Engineer: The target is metalloregulation DNA-binding stress protein: MYIESALNVQVANWSVLYTKLHNFHWYVKGPLFFTLHEKFEELYNEAAAVVDDFAERILAIGGKPAASFKEYLEIATIEEAKADLTAEDMVKSLISDYKQIAGELNKLIEFAEDEKDHATADMATGLVEKIEKTVWMLNALLAVPVAH

The starting design is a 93-residue minibinder: MKKIEIKASPRRVVKALKKVLGSMGLELMEFSSKGKKVLLKVNKNLIFITRINGGSSVDFNFFNEPESFVEKIEKDLKEAVEEVEDDSEEEDQ

Co-folded model of the target and the binder:
Amino acid sequence: MYIESALNVQVANWSVLYTKLHNFHWYVKGPLFFTLHEKFEELYNEAAAVVDDFAERILAIGGKPAASFKEYLEIATIEEAKADLTAEDMVKSLISDYKQIAGELNKLIEFAEDEKDHATADMATGLVEKIEKTVWMLNALLAVPVAH
Amino acid sequence: MKKIEIKASPRRVVKALKKVLGSMGLELMEFSSKGKKVLLKVNKNLIFITRINGGSSVDFNFFNEPESFVEKIEKDLKEAVEEVEDDSEEEDQ
Repeated sequence: MYIESALNVQVANWSVLYTKLHNFHWYVKGPLFFTLHEKFEELYNEAAAVVDDFAERILAIGGKPAASFKEYLEIATIEEAKADLTAEDMVKSLISDYKQIAGELNKLIEFAEDEKDHATADMATGLVEKIEKTVWMLNALLAVPVAH
Repeated sequence: MKKIEIKASPRRVVKALKKVLGSMGLELMEFSSKGKKVLLKVNKNLIFITRINGGSSVDFNFFNEPESFVEKIEKDLKEAVEEVEDDSEEEDQ
């Protein structure tokens, strides 16, 4: 079932992102530490909620959610955290991940509407809206003059 | 992200993609290969295939690869589709 598979990609992605955001939360350094330390925590709490929402949607439509780290790593389209990133590169990495996820969710919306699964389409649409707001905020944080 | 149309069934497109990606040393993960819609993964990117009138719509949802990589796959896919055997009975109803 295409909807179940597309939902499982997101269960895996947001599970990987949860751990990635913990990595960034723990290792971020620099003048934006307090802001980013708190923001990364906010974002990983949101990721945990997304995992649960999408896994339970899979169950509600009669599917089987991915529920092991092995499955998450095999299925996910986003990468785990790279070592030794600057705060700026952590934020850029997240923006890239969120944009990829938004693109995948837009395709899920198309598939769900095609199958008259309006509940899945609505759920994915709401998440896209939240992601675009997060990306705008993260881009605003990156707007710092380059020192010479 | 790039979307193209191929004058072939989704099953024939998947067969051609397996050949193209195999020649590049890449493995394709197939999540769903029945019916009018196919979801595939290669590396960390998704490919969405939908049956349309006269063939298939192929959406390369590639954010992790340079544009030249996607263009190579597209070119090779169009050629390979003409080379692979068509299945006489499709299950994409």

How does it sit?

Analyst: Every structure, gain, loss and neutral effect here is a computational estimate rather than a measurement. The binder lays its strands against the target's helices. Its Phe31, Leu39, Leu46 and Phe48 supply nonpolar packing, Lys37 and Asp59 form salt bridges, and Lys41 and Lys44 hydrogen-bond to the target's backbone.

Engineer: The first step gives the binder phenylalanine in place of Lys37 and isoleucine in place of Phe48. Upgrade or downgrade?

Analyst: A predicted downgrade. Binder Lys37 pairs with target Asp114 and Glu115, while binder Phe48 rests against target Lys107 and Phe111. Phenylalanine cannot form those salt bridges, but the new placement is uncertain and either edit could be responsible.

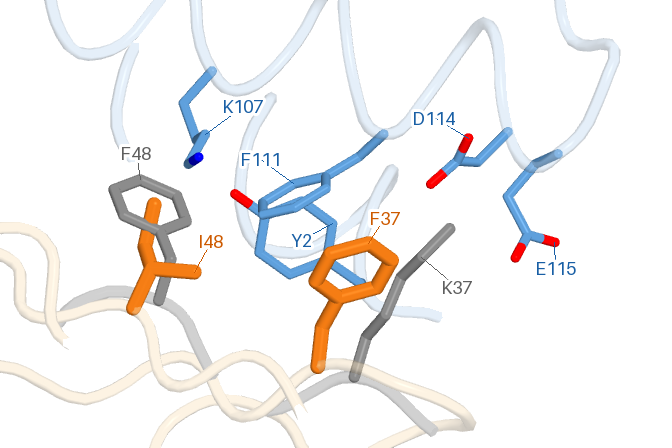
Phenylalanine and isoleucine (new, orange) replace binder Lys37 and Phe48 (old, gray) near target Lys107, Phe111, Asp114 and Glu115 (blue). Each close-up shows one of several predicted models, with close polar atoms joined by dashes; only those that persist from model to model count as bonds in the text.

Engineer: With leucine in place of Phe31, does the binder attach better?

Analyst: No, predicted attachment is about as before. The ring's packing against target Ser5, Val9 and Ile75 gives way to a backbone hydrogen bond with Ser5, perhaps an even trade. The edit is not kept.

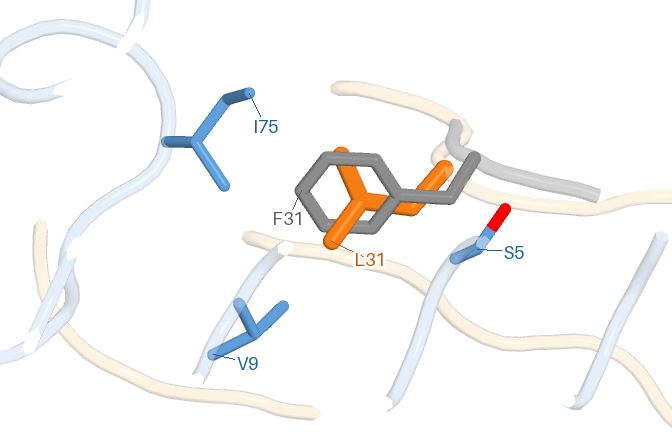
Leucine replaces binder Phe31 near target Ser5, Val9 and Ile75.

Engineer: Do phenylalanine in place of Leu46 and threonine in place of Asp59 make the association less stable?

Analyst: Yes, far less in the prediction, which yields no reliable arrangement. A ring may crowd target Thr77 and Glu104, where the leucine sits, and neutral threonine cannot keep the salt bridge to target Lys107.

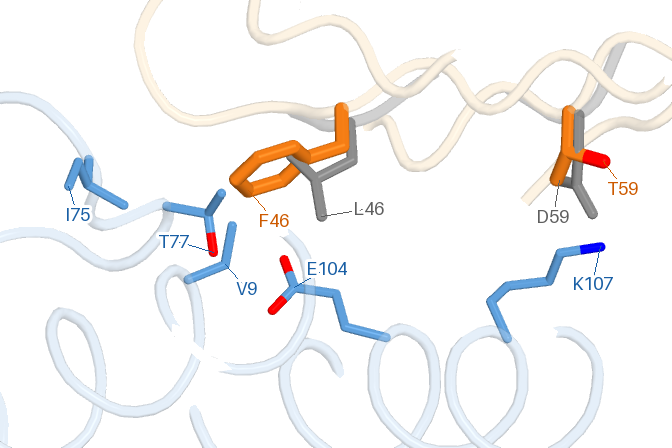
Binder Phe46 and Thr59, overlaid on the earlier pose, near target Thr77, Glu104 and Lys107.

Engineer: Are phenylalanine in place of Lys37 and glutamine in place of Lys44 an upgrade or a downgrade?

Analyst: A computed downgrade, with unclear contacts. Binder Lys44 hydrogen-bonds to the backbone of target Leu73 and Ala76. Shorter, uncharged glutamine may do that poorly, though losing binder Lys37 could also explain the result.

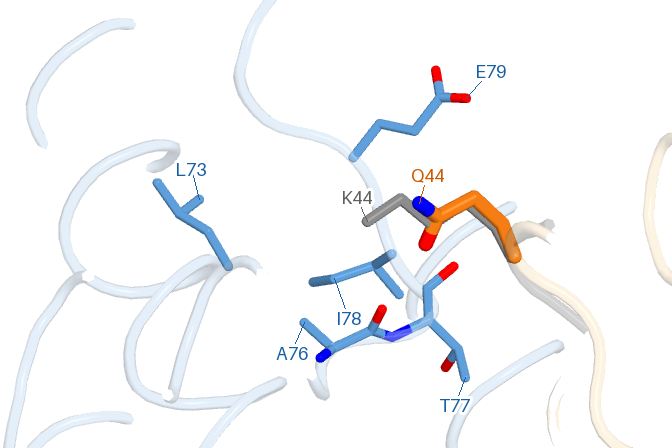
Glutamine replaces binder Lys44 near target Leu73, Ala76 and Glu79.

Engineer: Does attachment improve with isoleucine in place of Phe31 and phenylalanine in place of Lys36?

Analyst: No, it is predicted to be far weaker. Binder Lys36 only grazes target Tyr2. A ring there might disturb the loop, or branched isoleucine might fit badly beside target Val9; no dependable structure settles it.

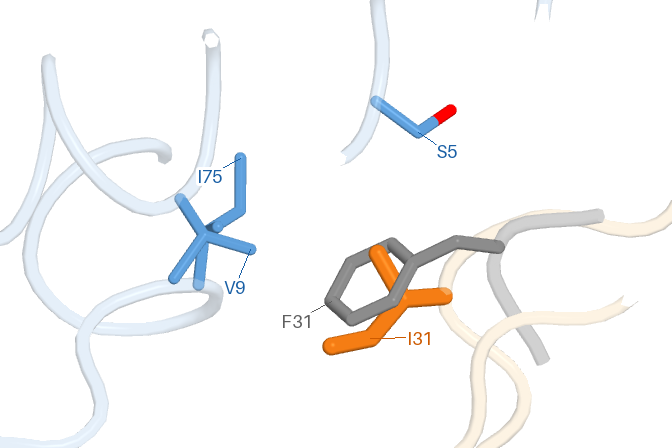
Isoleucine replaces binder Phe31 near target Ser5, Val9 and Ile75.

Engineer: Do leucine in place of Phe31 and tryptophan in place of Leu39 destabilize the complex?

Analyst: Yes, modelled stability falls. The leucine edit alone is neutral, which points to tryptophan. Its position is unresolved, but it may be too bulky where binder Leu39 meets target Ser5 and Ala6.

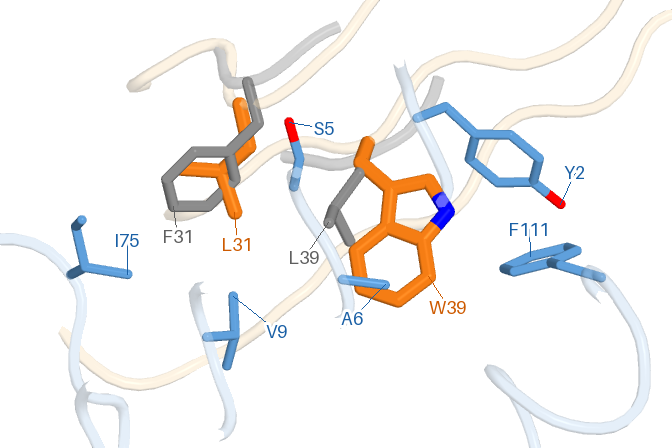
Binder Trp39 and Leu31 near target Ser5, Ala6 and Val9.

Engineer: Next come serine in place of Phe31 and phenylalanine in place of Gly35. Upgrade or downgrade?

Analyst: A predicted downgrade, without a clear binding geometry. Serine offers little nonpolar surface to target Val9 and Ile75, and replacing the glycine, which skims target Tyr2, may strain the loop.

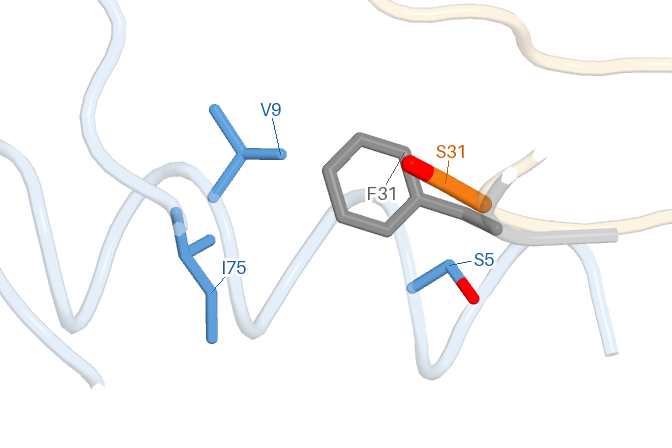
Serine replaces binder Phe31 near target Ser5, Val9 and Ile75.

Engineer: With leucine in place of Phe48 and phenylalanine in place of Asp59, does it attach better?

Analyst: No, expected attachment is far poorer. Both original residues touch target Lys107. The new contacts are unknown, but removing both an aromatic neighbour and a charge partner from that lysine is plausibly costly.

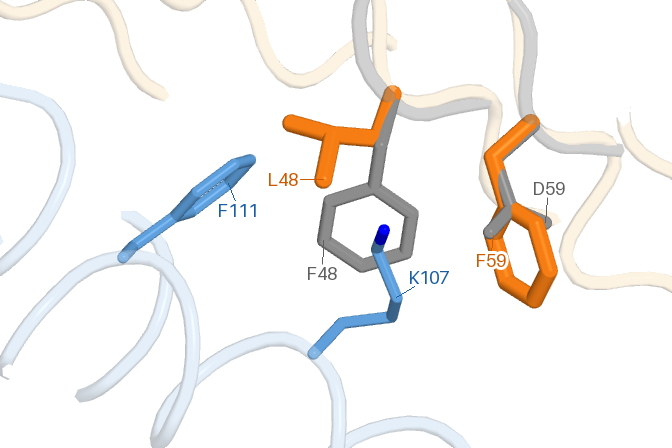
Binder Leu48 and Phe59, overlaid on the earlier pose, near target Lys107 and Phe111.

Engineer: Does tyrosine in place of Asn61 make the association less stable?

Analyst: Yes, computed stability drops sharply. The asparagine just brushes target Gly103 and Glu104. A rigid ring may lack room against that helix, although the variant cannot be placed reliably.

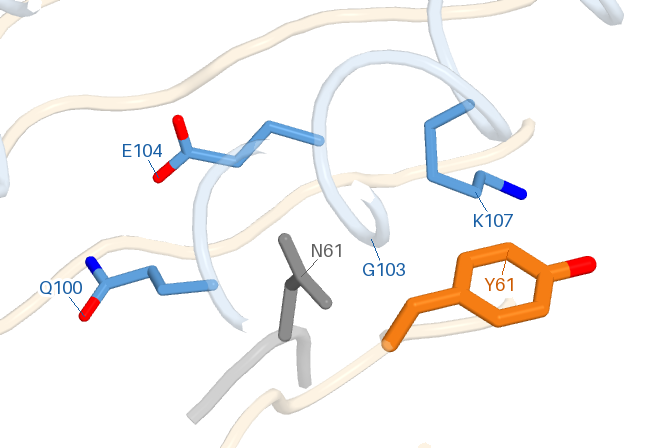
Binder Tyr61, overlaid on the earlier pose, near target Gly103 and Glu104.

Engineer: Still from the starting design, how do leucine in place of Phe31 and glycine in place of Lys34 rate?

Analyst: As a predicted upgrade, making this the best design so far. Leucine again bonds through the backbone to target Ser5, while glycine loses the lysine's backbone hydrogen bond to target Tyr2. Since leucine alone is neutral, glycine seems to make the difference, perhaps by relaxing the loop.

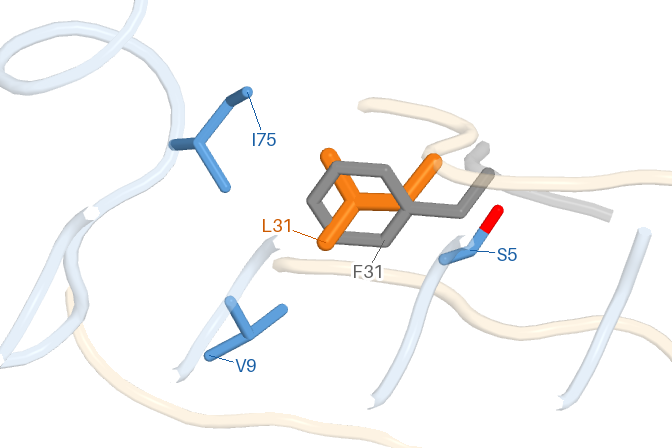
Leucine replaces binder Phe31 beside target Ser5, Val9 and Ile75.

Engineer: On that design, do glutamine in place of Asn61 and tyrosine in place of Phe63 improve attachment?

Analyst: Yes, modelled attachment improves, and both carry forward. The longer glutamine reaches target Lys107, and tyrosine preserves the ring's contact with target Gln100. Binder Lys41 loses its hydrogen bond to target Ala76. The added packing may outweigh that, but neither edit is isolated.

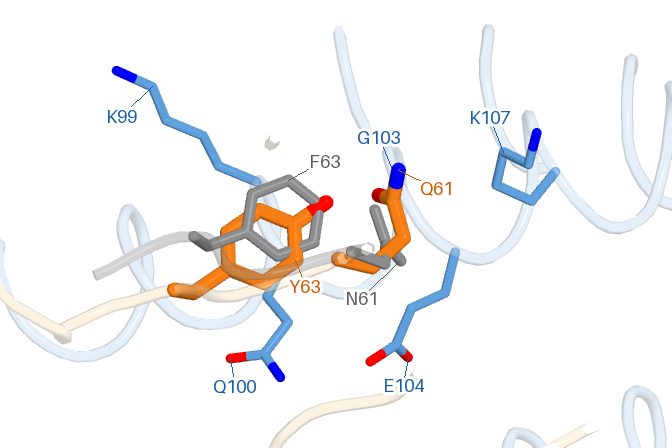
Binder Gln61 and Tyr63 near target Gln100 and Lys107.

Engineer: Do methionine in place of Phe48 and alanine in place of Tyr63 loosen the association?

Analyst: Yes, greatly, according to the prediction, which leaves the placement in doubt. Two rings disappear, one against target Lys107 and Phe111 and one against target Gln100, so lost packing is a likely cause.

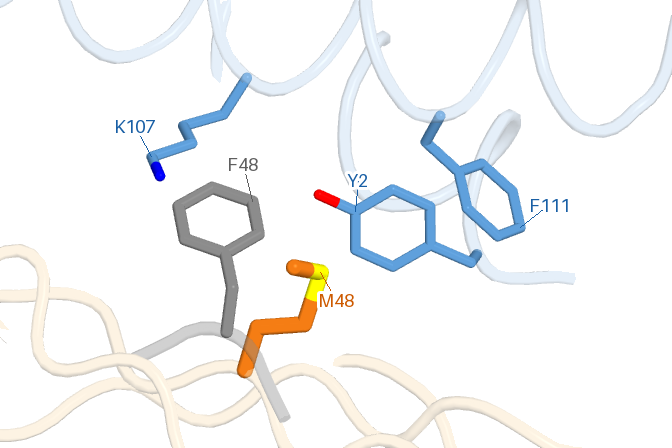
Methionine replaces binder Phe48 near target Lys107 and Phe111.

Engineer: Is the step with tryptophan in place of Leu39 and arginine in place of Gln61 an upgrade or a downgrade?

Analyst: A large predicted downgrade, with no trustworthy geometry. Tryptophan may crowd target Tyr2, Ser5 and Ala6, which the leucine contacts, while arginine could repel target Lys107.

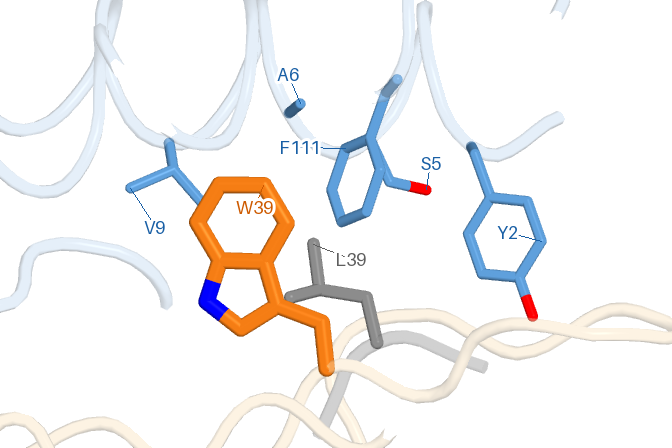
Tryptophan replaces binder Leu39 near target Tyr2, Ser5 and Ala6.

Engineer: With alanine in place of Val38, does it attach better?

Analyst: Yes, it is predicted to, and the edit stays. Valine hardly reaches target Tyr2, and alanine makes no lasting contact. Binder Lys37 gains packing against target Asp114, while binder Leu39 loses it against target Tyr2, suggesting that the strand settles differently.

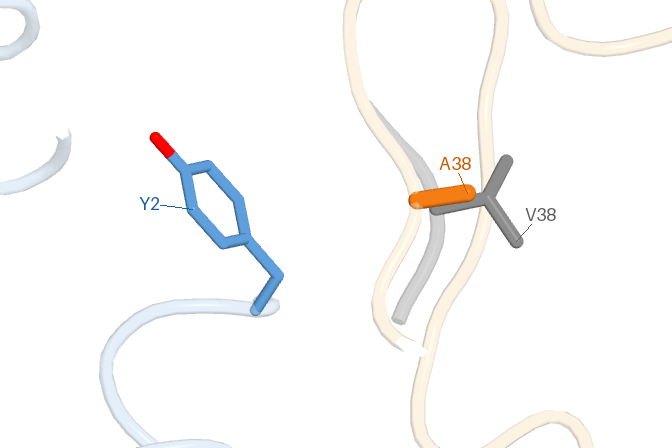
Alanine replaces binder Val38 near target Tyr2.

Engineer: Do lysine in place of Asn43 and leucine in place of Phe69 make the association less stable?

Analyst: No, computed stability rises, and both join the best design so far. Neither position, in a loop and a helix respectively, consistently touches the target before or after. Binder Asn64 loses its hydrogen bond to target Gln100. The contacts do not explain this gain.

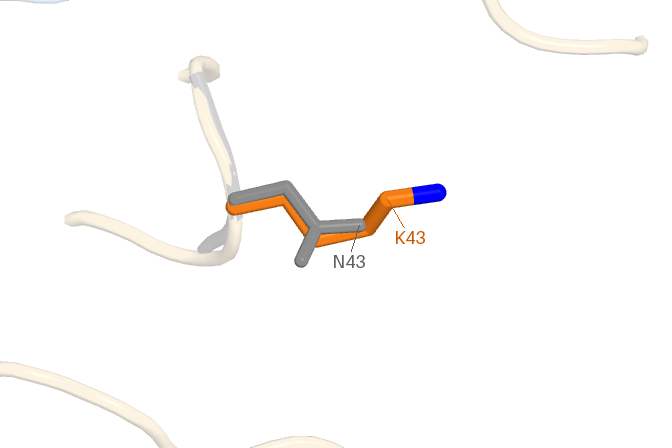
Lysine replaces binder Asn43, with no target residue close enough to draw.

Engineer: Is lysine in place of Tyr63 an upgrade or a downgrade?

Analyst: A large downgrade in predicted binding, so tyrosine stays. Lysine still lies against target Gln100, and binder Lys44 gains a hydrogen bond to the backbone of target Leu73. Those contacts leave the loss unexplained; a flexible, charged chain may substitute poorly for a ring near target Lys99.

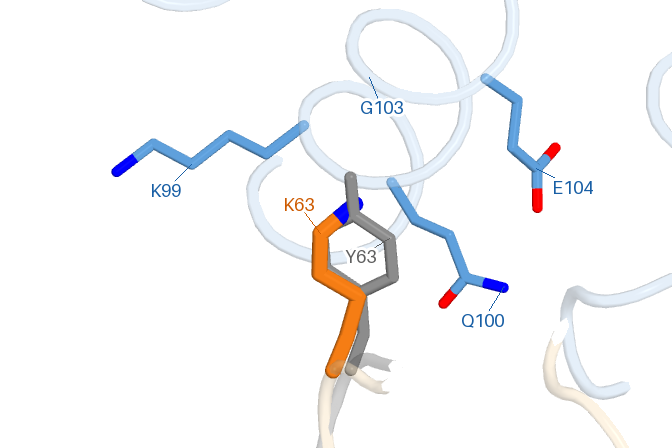
Lysine replaces binder Tyr63 near target Lys99 and Gln100.

Engineer: Which design is best overall?

Analyst: The one carrying Leu31, Gly34, Ala38, Lys43, Gln61, Tyr63 and Leu69. It is predicted to bind far better than the start, with a confidently modelled interface: MKKIEIKASPRRVVKALKKVLGSMGLELMELSSGGKKALLKVKKNLIFITRINGGSSVDFQFYNEPESLVEKIEKDLKEAVEEVEDDSEEEDQ

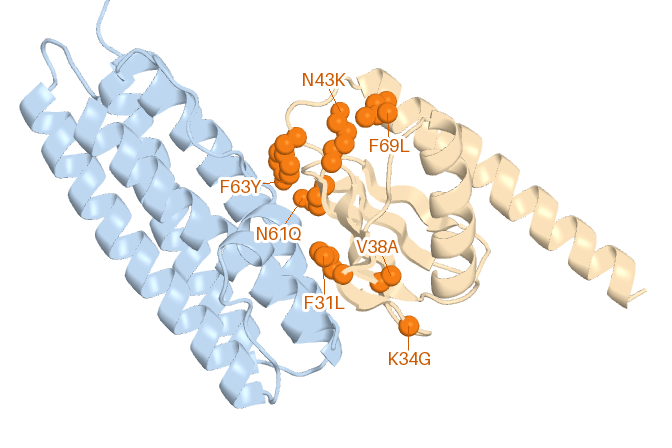
The final complex, with the target pale blue, the binder pale orange and changed side chains as orange spheres.

Engineer: What does this target want from a binder?

Analyst: The predictions favor aromatic rings at binder positions 48 and 63, against target Phe111 and Gln100 respectively, and leucines at 39 and 46, against target Ala6 and Thr77. Around target Lys107, they favor binder Asp59's negative charge and Gln61's neutral, flexible chain. They also favor keeping binder Lys37 beside target Asp114 and Glu115, and binder Lys41 and Lys44 bonded to the target's backbone. Many of these preferences rest on paired edits, so they remain tentative.

Small residues appear to suit binder positions 34 and 38, and position 31 accepts leucine or phenylalanine. The predictions argue against tryptophan at 39, tyrosine at 61, lysine at 63, and edit pairs that remove the salt bridges or the ring at 48.